# Fitting a nanobody to a ParE-like toxin

How can a binder cover an exposed tryptophan while satisfying the charged and polar groups around it? That is the problem posed by this site on a ParE-like toxin domain-containing protein from Klebsiella pneumoniae. Every structure and binding outcome here is computed, not measured.

Target: MKPVVLMPGLYAPRSAPRACQKKAQEPVRRFRQGARNYKALHVKGKHRCGRAWMKINIGDNWRLLSRNSGVDWELLTHERYNNELWK

Starting nanobody: QVQLQESGGGLVQAGGSLRLSCATSTHDINKYYFAWFRQAPGKEREFVAVLDWSDGSADYANSVKNRFTISRDNAKNTVYLQMNSLKPEDTAVYYCAARRLTVGGLLGSTSANWGQGTQVTVSS

Here is the predicted structure of the unmutated complex.
Amino acid sequence: MKPVVLMPGLYAPRSAPRACQKKAQEPVRRFRQGARNYKALHVKGKHRCGRAWMKINIGDNWRLLSRNSGVDWELLTHERYNNELWK
Amino acid sequence: QVQLQESGGGLVQAGGSLRLSCATSTHDINKYYFAWFRQAPGKEREFVAVLDWSDGSADYANSVKNRFTISRDNAKNTVYLQMNSLKPEDTAVYYCAARRLTVGGLLGSTSANWGQGTQVTVSS
């Protein structure tokens, strides 16, 4: 099932409520304008693996996750986010 | 290389309580994120609770919120999961997990360290 593209480089599951889809857009725009509105979860694998993972909270139950230093963002539930972070 | 060992699982009737313990091999517990996950037979391992080092807050899966509490005891280098008002759907193997904190990409790891798990069975 293909995700919804909310704006270039921002993806959401079709099941995400429209209010959350709307709320997710401005934090990504602010990030691209240089805001430091994220938490870096920089991950470094043995020897040569690593990309900066970044998170932006959208309320208590939603997260924006980037696995590539803020180039692409995915809107996830907090549960899905934690499942992905701990893989 | 932190080592984790869960204990406290068992059989309990619905409505009951259990406290899981996760003994850690580190004496520097403040350098790690800790989480609890669970896995029922035939299902994928799923998030239960995490204790976020960065702001000291806890986050919980919706199905356990207000019934489970993650905590730690720095003096004992132990992480806990207090489970109240247990339901049959909470039946699973529970795993403690730790990840070392990463700041600016200077230190850290992509992989978590996992315990061996402890079985929790909730009868109706």

Numbering is sequential along each chain, not by an antibody scheme. Each candidate is made from the running best and compared with it. Changed residues belong to the nanobody, and the partners they touch belong to the target.

## Around the target's Trp86 and Lys39

Problem: Ala35 lies against the target's Trp86, while Ser54 grazes Lys39 and Ser109 grazes Lys44. What do Ala35Val, Ser54Leu and Ser109Gly do?

Solution: Predicted affinity falls sharply, and no reliable complex emerges. Valine may crowd the tryptophan, though the changes cannot be separated. The starting design stays.

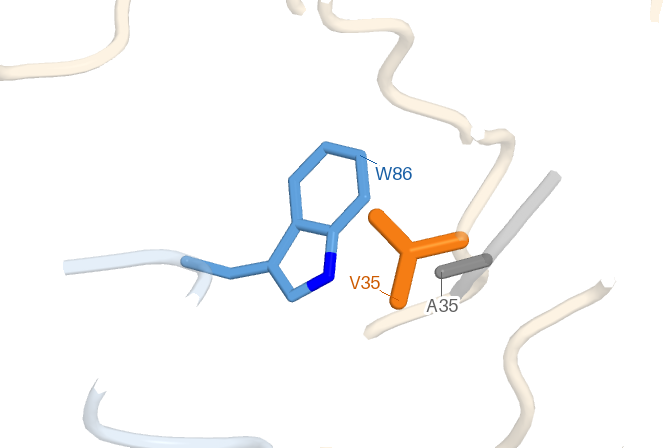
Ala35Val beside Trp86, with the old side chain gray, the new one orange and target residues blue. The close-ups each come from a single predicted structure, whose polar contacts are dashed; the text goes by what most predictions agree on, which may be fewer bonds.

Problem: Trp53 in CDR2 and Leu107 in CDR3 have no lasting partners, and Thr110 brushes Val43 and Lys44. How does a candidate with Trp53Ser, Leu107Ile and Thr110Ser fare?

Solution: Predicted binding is improved, making this the running best. Ile107 just reaches His42, and neither serine holds a contact. The nanobody's Asp55 gains a salt bridge to the target's Lys39, and its Arg99 a hydrogen bond to the Lys87 backbone, suggesting an indirect benefit.

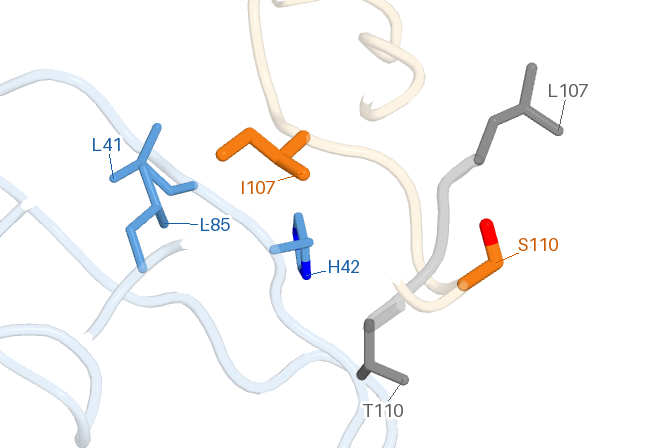
Leu107Ile and Thr110Ser near Leu41, His42 and Leu85, with the old binder laid onto the new pose.

Problem: Asp52 pairs with Lys39, and Ile107 skims His42. Arg99 rests on Trp86 and hydrogen-bonds to the backbone of Leu85 and Lys87. What follows from Asp52Ser, Arg99Ser and Ile107Ser?

Solution: The set is predicted to diminish binding greatly, leaving no dependable pose. Serines probably supply too little charge and nonpolar surface to replace these side chains.

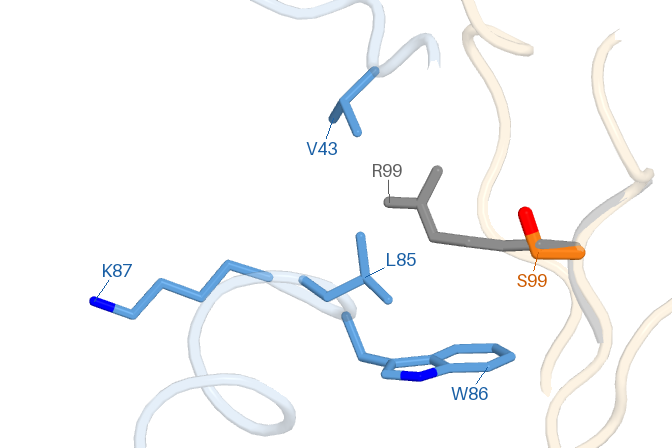
Arg99Ser near Leu85, Trp86 and Lys87, laid onto the earlier pose.

## CDR2, CDR3 and the polar rim

Problem: Asp59 forms a salt bridge with Arg63 and hydrogen bonds with His78 and Asn82. Asp55 pairs with Lys39, and Ala97 touches Trp86. What about Asp55Glu, Asp59Leu and Ala97Tyr?

Solution: Predicted affinity is far lower, and the placement becomes uncertain. Leucine cannot make aspartate's polar bonds, and tyrosine may be too bulky beside the tryptophan.

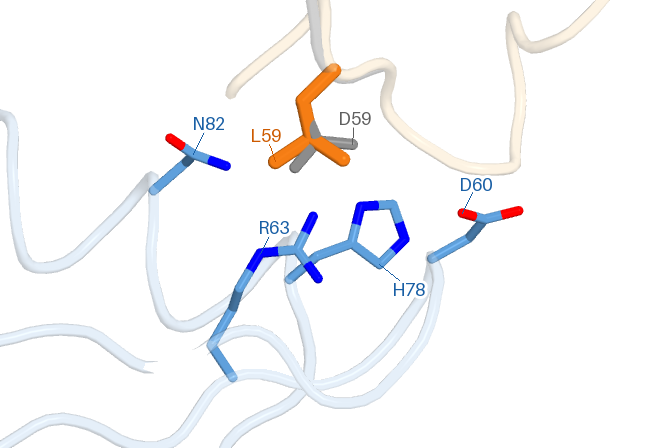
Asp59Leu among Arg63, His78 and Asn82, laid onto the earlier pose.

Problem: In CDR3, Arg99 holds the target's tail, Leu106 has no steady partner, and Ser109 lies against Lys44. What comes of Arg99Ile, Leu106Gly and Ser109Leu?

Solution: Predicted binding is essentially unchanged, so the running best stays. Ile99 keeps the Trp86 contact without the hydrogen bonds, Gly106 grazes His42, and Leu109 meets Leu85 and Trp86. The nanobody's Ile107 gains a backbone hydrogen bond with His42, so gains may offset losses.

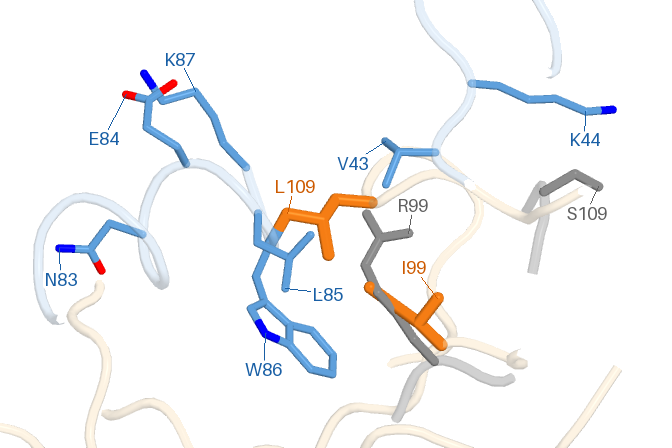
Arg99Ile and Ser109Leu near Lys44, Leu85 and Trp86.

Problem: Ala35 touches Trp86, Asp55 pairs with Lys39, and Ile107 brushes His42. What is the effect of Ala35Asn, Asp55Asn and Ile107Ala?

Solution: They are expected to reduce affinity severely, and no convincing pose remains. A larger, polar group beside the tryptophan is one plausible cause, alongside the lost charge and shortened side chain.

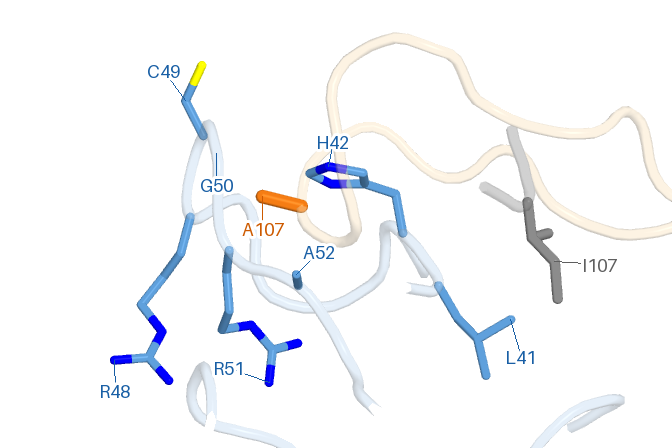
Ile107Ala near Leu41 and His42, laid onto the earlier pose.

Problem: Ser54 grazes Lys39, Asp59 engages Arg63, His78 and Asn82, and Ala112 sits against Trp86. How do Ser54Lys, Asp59Ser and Ala112Val compare?

Solution: Predicted binding is greatly reduced, with no settled arrangement of the chains. Serine cannot balance the arginine's charge, and the new lysine may repel the target's Lys39.

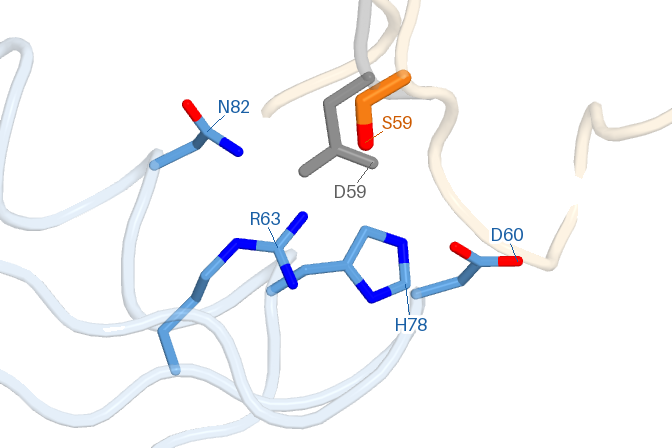
Asp59Ser with Arg63, His78 and Asn82.

Problem: Asp52 pairs with Lys39, Leu106 lacks a stable contact, and Ser109 touches Lys44. What happens with Asp52Glu, Leu106Asn and Ser109Asn?

Solution: Predicted affinity holds about level, and the changes are not kept. The longer Glu52 reaches both Lys39 and Lys55, Asn106 finds no partner, and Asn109 skims His42 and Lys44. Any gain may be cancelled as the nanobody's Arg99 loses its hydrogen bonds and its Tyr33 leaves Leu41.

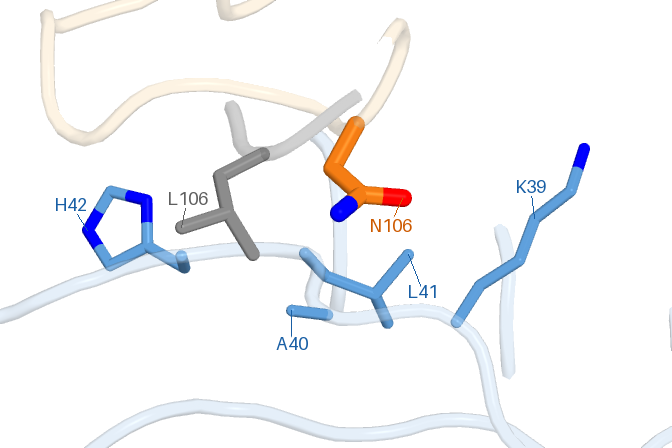
Leu106Asn near the target's Lys39, Ala40, Leu41 and His42.

Problem: Ser54 lies at the edge of Lys39, Asp59 in the polar patch at Arg63, and Ala97 against Trp86. Where do Ser54Thr, Asp59Pro and Ala97Val lead?

Solution: Predicted affinity falls steeply, and the complex cannot be placed reliably. Proline removes the charge and may distort the backbone, while valine may crowd the tryptophan.

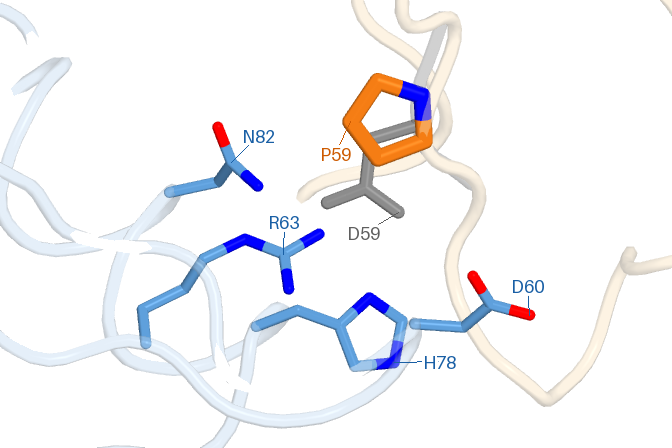
Asp59Pro near Arg63, His78 and Asn82, laid onto the earlier pose.

## CDR1 and its neighbours at Trp86

Problem: Tyr33 contacts Leu41 and Trp86, Phe34 only grazes Trp86, and Leu106 has no regular partner. What do Tyr33Ile, Phe34Tyr and Leu106Trp bring?

Solution: Predicted binding is about the same, and the running best stands. Ile33 keeps only Trp86, Tyr34 remains peripheral, and Trp106 reaches Ala40. The nanobody's Ile107 gains a backbone bond to His42 while its Arg99 loses its hydrogen bonds. Position 33 evidently need not be aromatic.

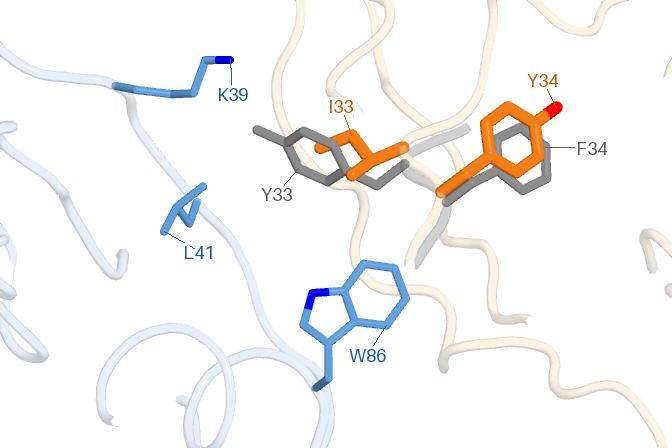
Tyr33Ile and Phe34Tyr near Lys39, Leu41 and Trp86.

Problem: Val50 presses on Trp86, Phe34 brushes it, and Ser54 brushes Lys39. How does the interface respond to Phe34Tyr, Val50Ile and Ser54Gly?

Solution: Predicted affinity is much lower. Tyr34 and Ile50 retain their contacts, but Gly54 has none. The nanobody's Tyr33, Asp55 and Tyr60 lose their links to the target's Leu41, Lys39 and His78, respectively. Extra bulk at 50 or flexibility at 54 may shift the fit.

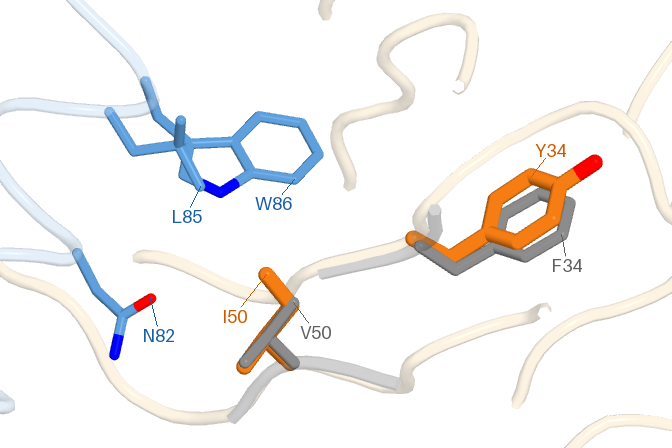
Val50Ile and Phe34Tyr near Asn82, Leu85 and Trp86.

Problem: Val50 and Arg99 both touch Trp86, and Asp59 pairs with Arg63. What results from Val50Thr, Asp59Asn and Arg99Phe?

Solution: Predicted binding is reduced. Thr50 still touches Trp86, and Phe99 covers Leu85 and Trp86 without hydrogen bonds. Asn59 still bonds to His78 and Asn82 but forms no salt bridge, suggesting that charge matters here. The nanobody's Tyr33 and Asp55 also lose Leu41 and Lys39.

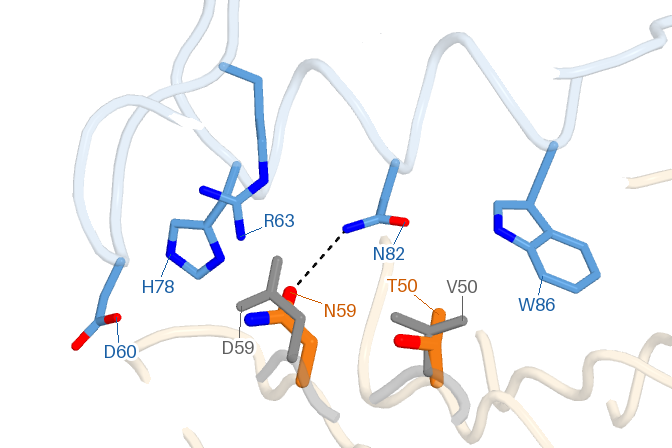
Asp59Asn and Val50Thr with Arg63, His78, Asn82 and Trp86.

Problem: Phe34 skims Trp86, Asp59 bonds into the Arg63 patch, and Arg99 holds the target's tail. What about Phe34Tyr, Asp59Leu and Arg99Gln?

Solution: These are predicted to diminish binding drastically, with no credible pose. Other candidates tolerate Tyr34 or the loss of Arg99, so suspicion falls mainly on Leu59.

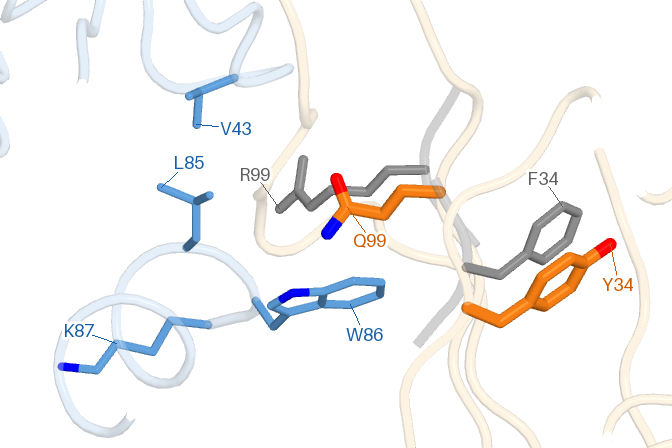
Arg99Gln and Phe34Tyr near Leu85, Trp86 and Lys87.

## CDR3, the target's strand and its tail

Problem: Leu101 and Gly108 have no steady partners, and Ser109 rests against Lys44. What do Leu101Val, Gly108Thr and Ser109Leu do?

Solution: Predicted affinity rises, and this becomes the running best. Val101 stays clear, and Thr108 grazes His42 and Lys44. Leu109 nestles against Val43 and Leu85, and its backbone hydrogen-bonds to those of His42 and Lys44. The nanobody's Ile107 touches Lys39 and bonds to the His42 backbone, though its Tyr33 leaves Leu41.

CDR3 appears to pair with the target's strand. Leu109 brought no net gain in an earlier combination, so its context probably matters.

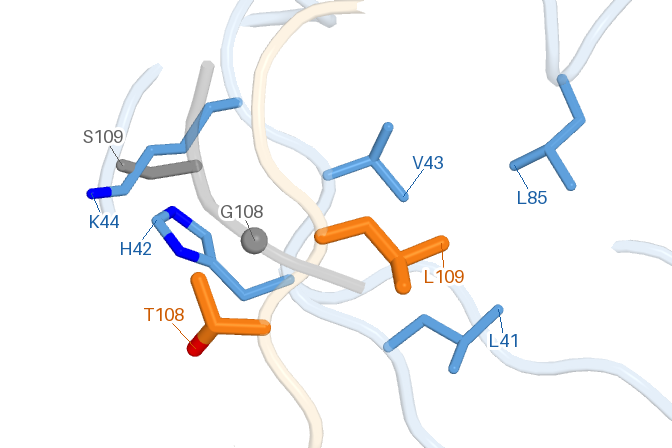
Ser109Leu and Gly108Thr along His42, Val43, Lys44 and Leu85, with the old binder laid onto the new pose.

Problem: Arg99 now hydrogen-bonds to the Leu85 backbone and, like Ala112, touches Trp86. Ser111 brushes Lys44 and Gly45. How do Arg99Ile, Ser111Pro and Ala112Pro fare?

Solution: Predicted binding is effectively unchanged, so none is carried forward. Ile99 and Pro112 contact Trp86, and Pro111 leans on Lys44. This packing may compensate for hydrogen bonds lost at 99 and between the nanobody's Tyr60 and the target's His78.

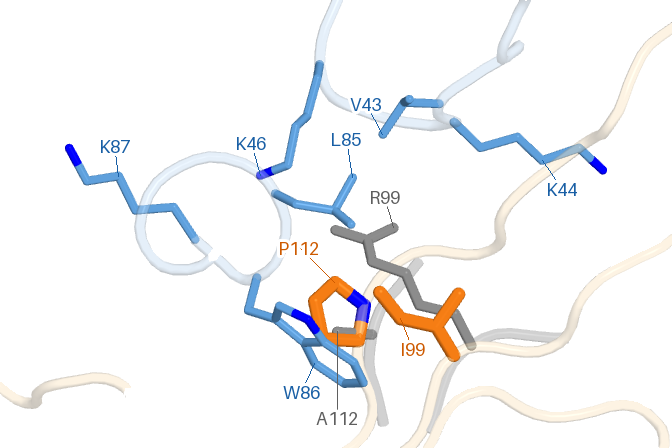
Arg99Ile and Ala112Pro near Lys44, Leu85 and Trp86.

Problem: Tyr33 and Ala112 contact Trp86, while Ser54 now has no lasting partner. What follows from Tyr33Asp, Ser54Leu and Ala112Pro?

Solution: They are expected to enhance affinity, and all are kept. Asp33 and Pro112 still touch Trp86, Leu54 stays free, and the nanobody's Lys65 loses a hydrogen bond to the target's Asn61. Proline may stiffen CDR3, but the contacts do not explain the gain.

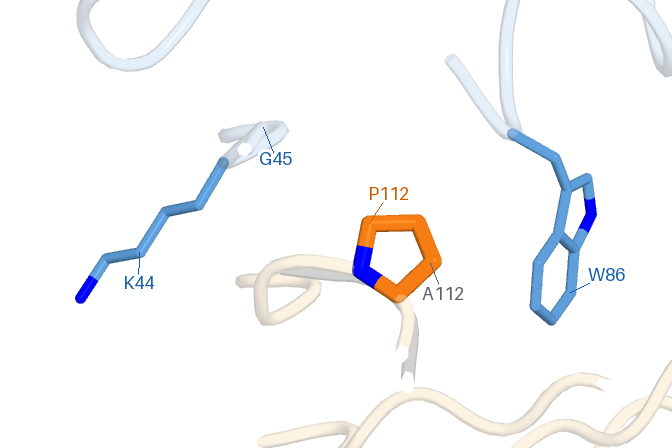
Ala112Pro beside Lys44, Gly45 and Trp86.

## The whole interface

This candidate is the overall best, with a confidently modelled interface and far higher predicted affinity than the start.

Final nanobody: QVQLQESGGGLVQAGGSLRLSCATSTHDINKYDFAWFRQAPGKEREFVAVLDSLDGSADYANSVKNRFTISRDNAKNTVYLQMNSLKPEDTAVYYCAARRVTVGGLITLSSPNWGQGTQVTVSS

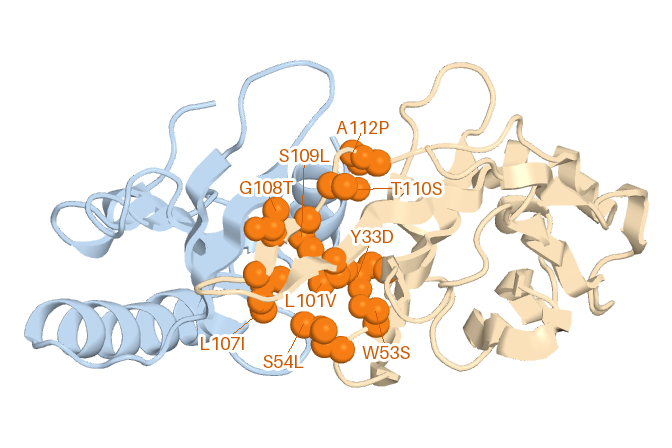
The final complex, with the target pale blue, the binder pale orange and side chains that differ from the start as orange spheres.

The predictions favor a snug pocket for the target's Trp86, with alanine at nanobody positions 35 and 97, valine at 50 and aromatic Phe37. Position 99 suits arginine or isoleucine, 112 accepts proline, and 33 is permissive.

They also favor Asp59 facing the target's Arg63, His78 and Asn82, with the framework's Phe47 and Asn62 against the same helical region. In CDR3, the preferred arrangement has nonpolar Ile107 and Leu109 flanking Thr108 and pairing their backbones with the target's His42 and Lys44.

Although the changes are never tested singly, the predictions argue against enlarging 35 or 97, shrinking 107, or removing the negative charge at 59.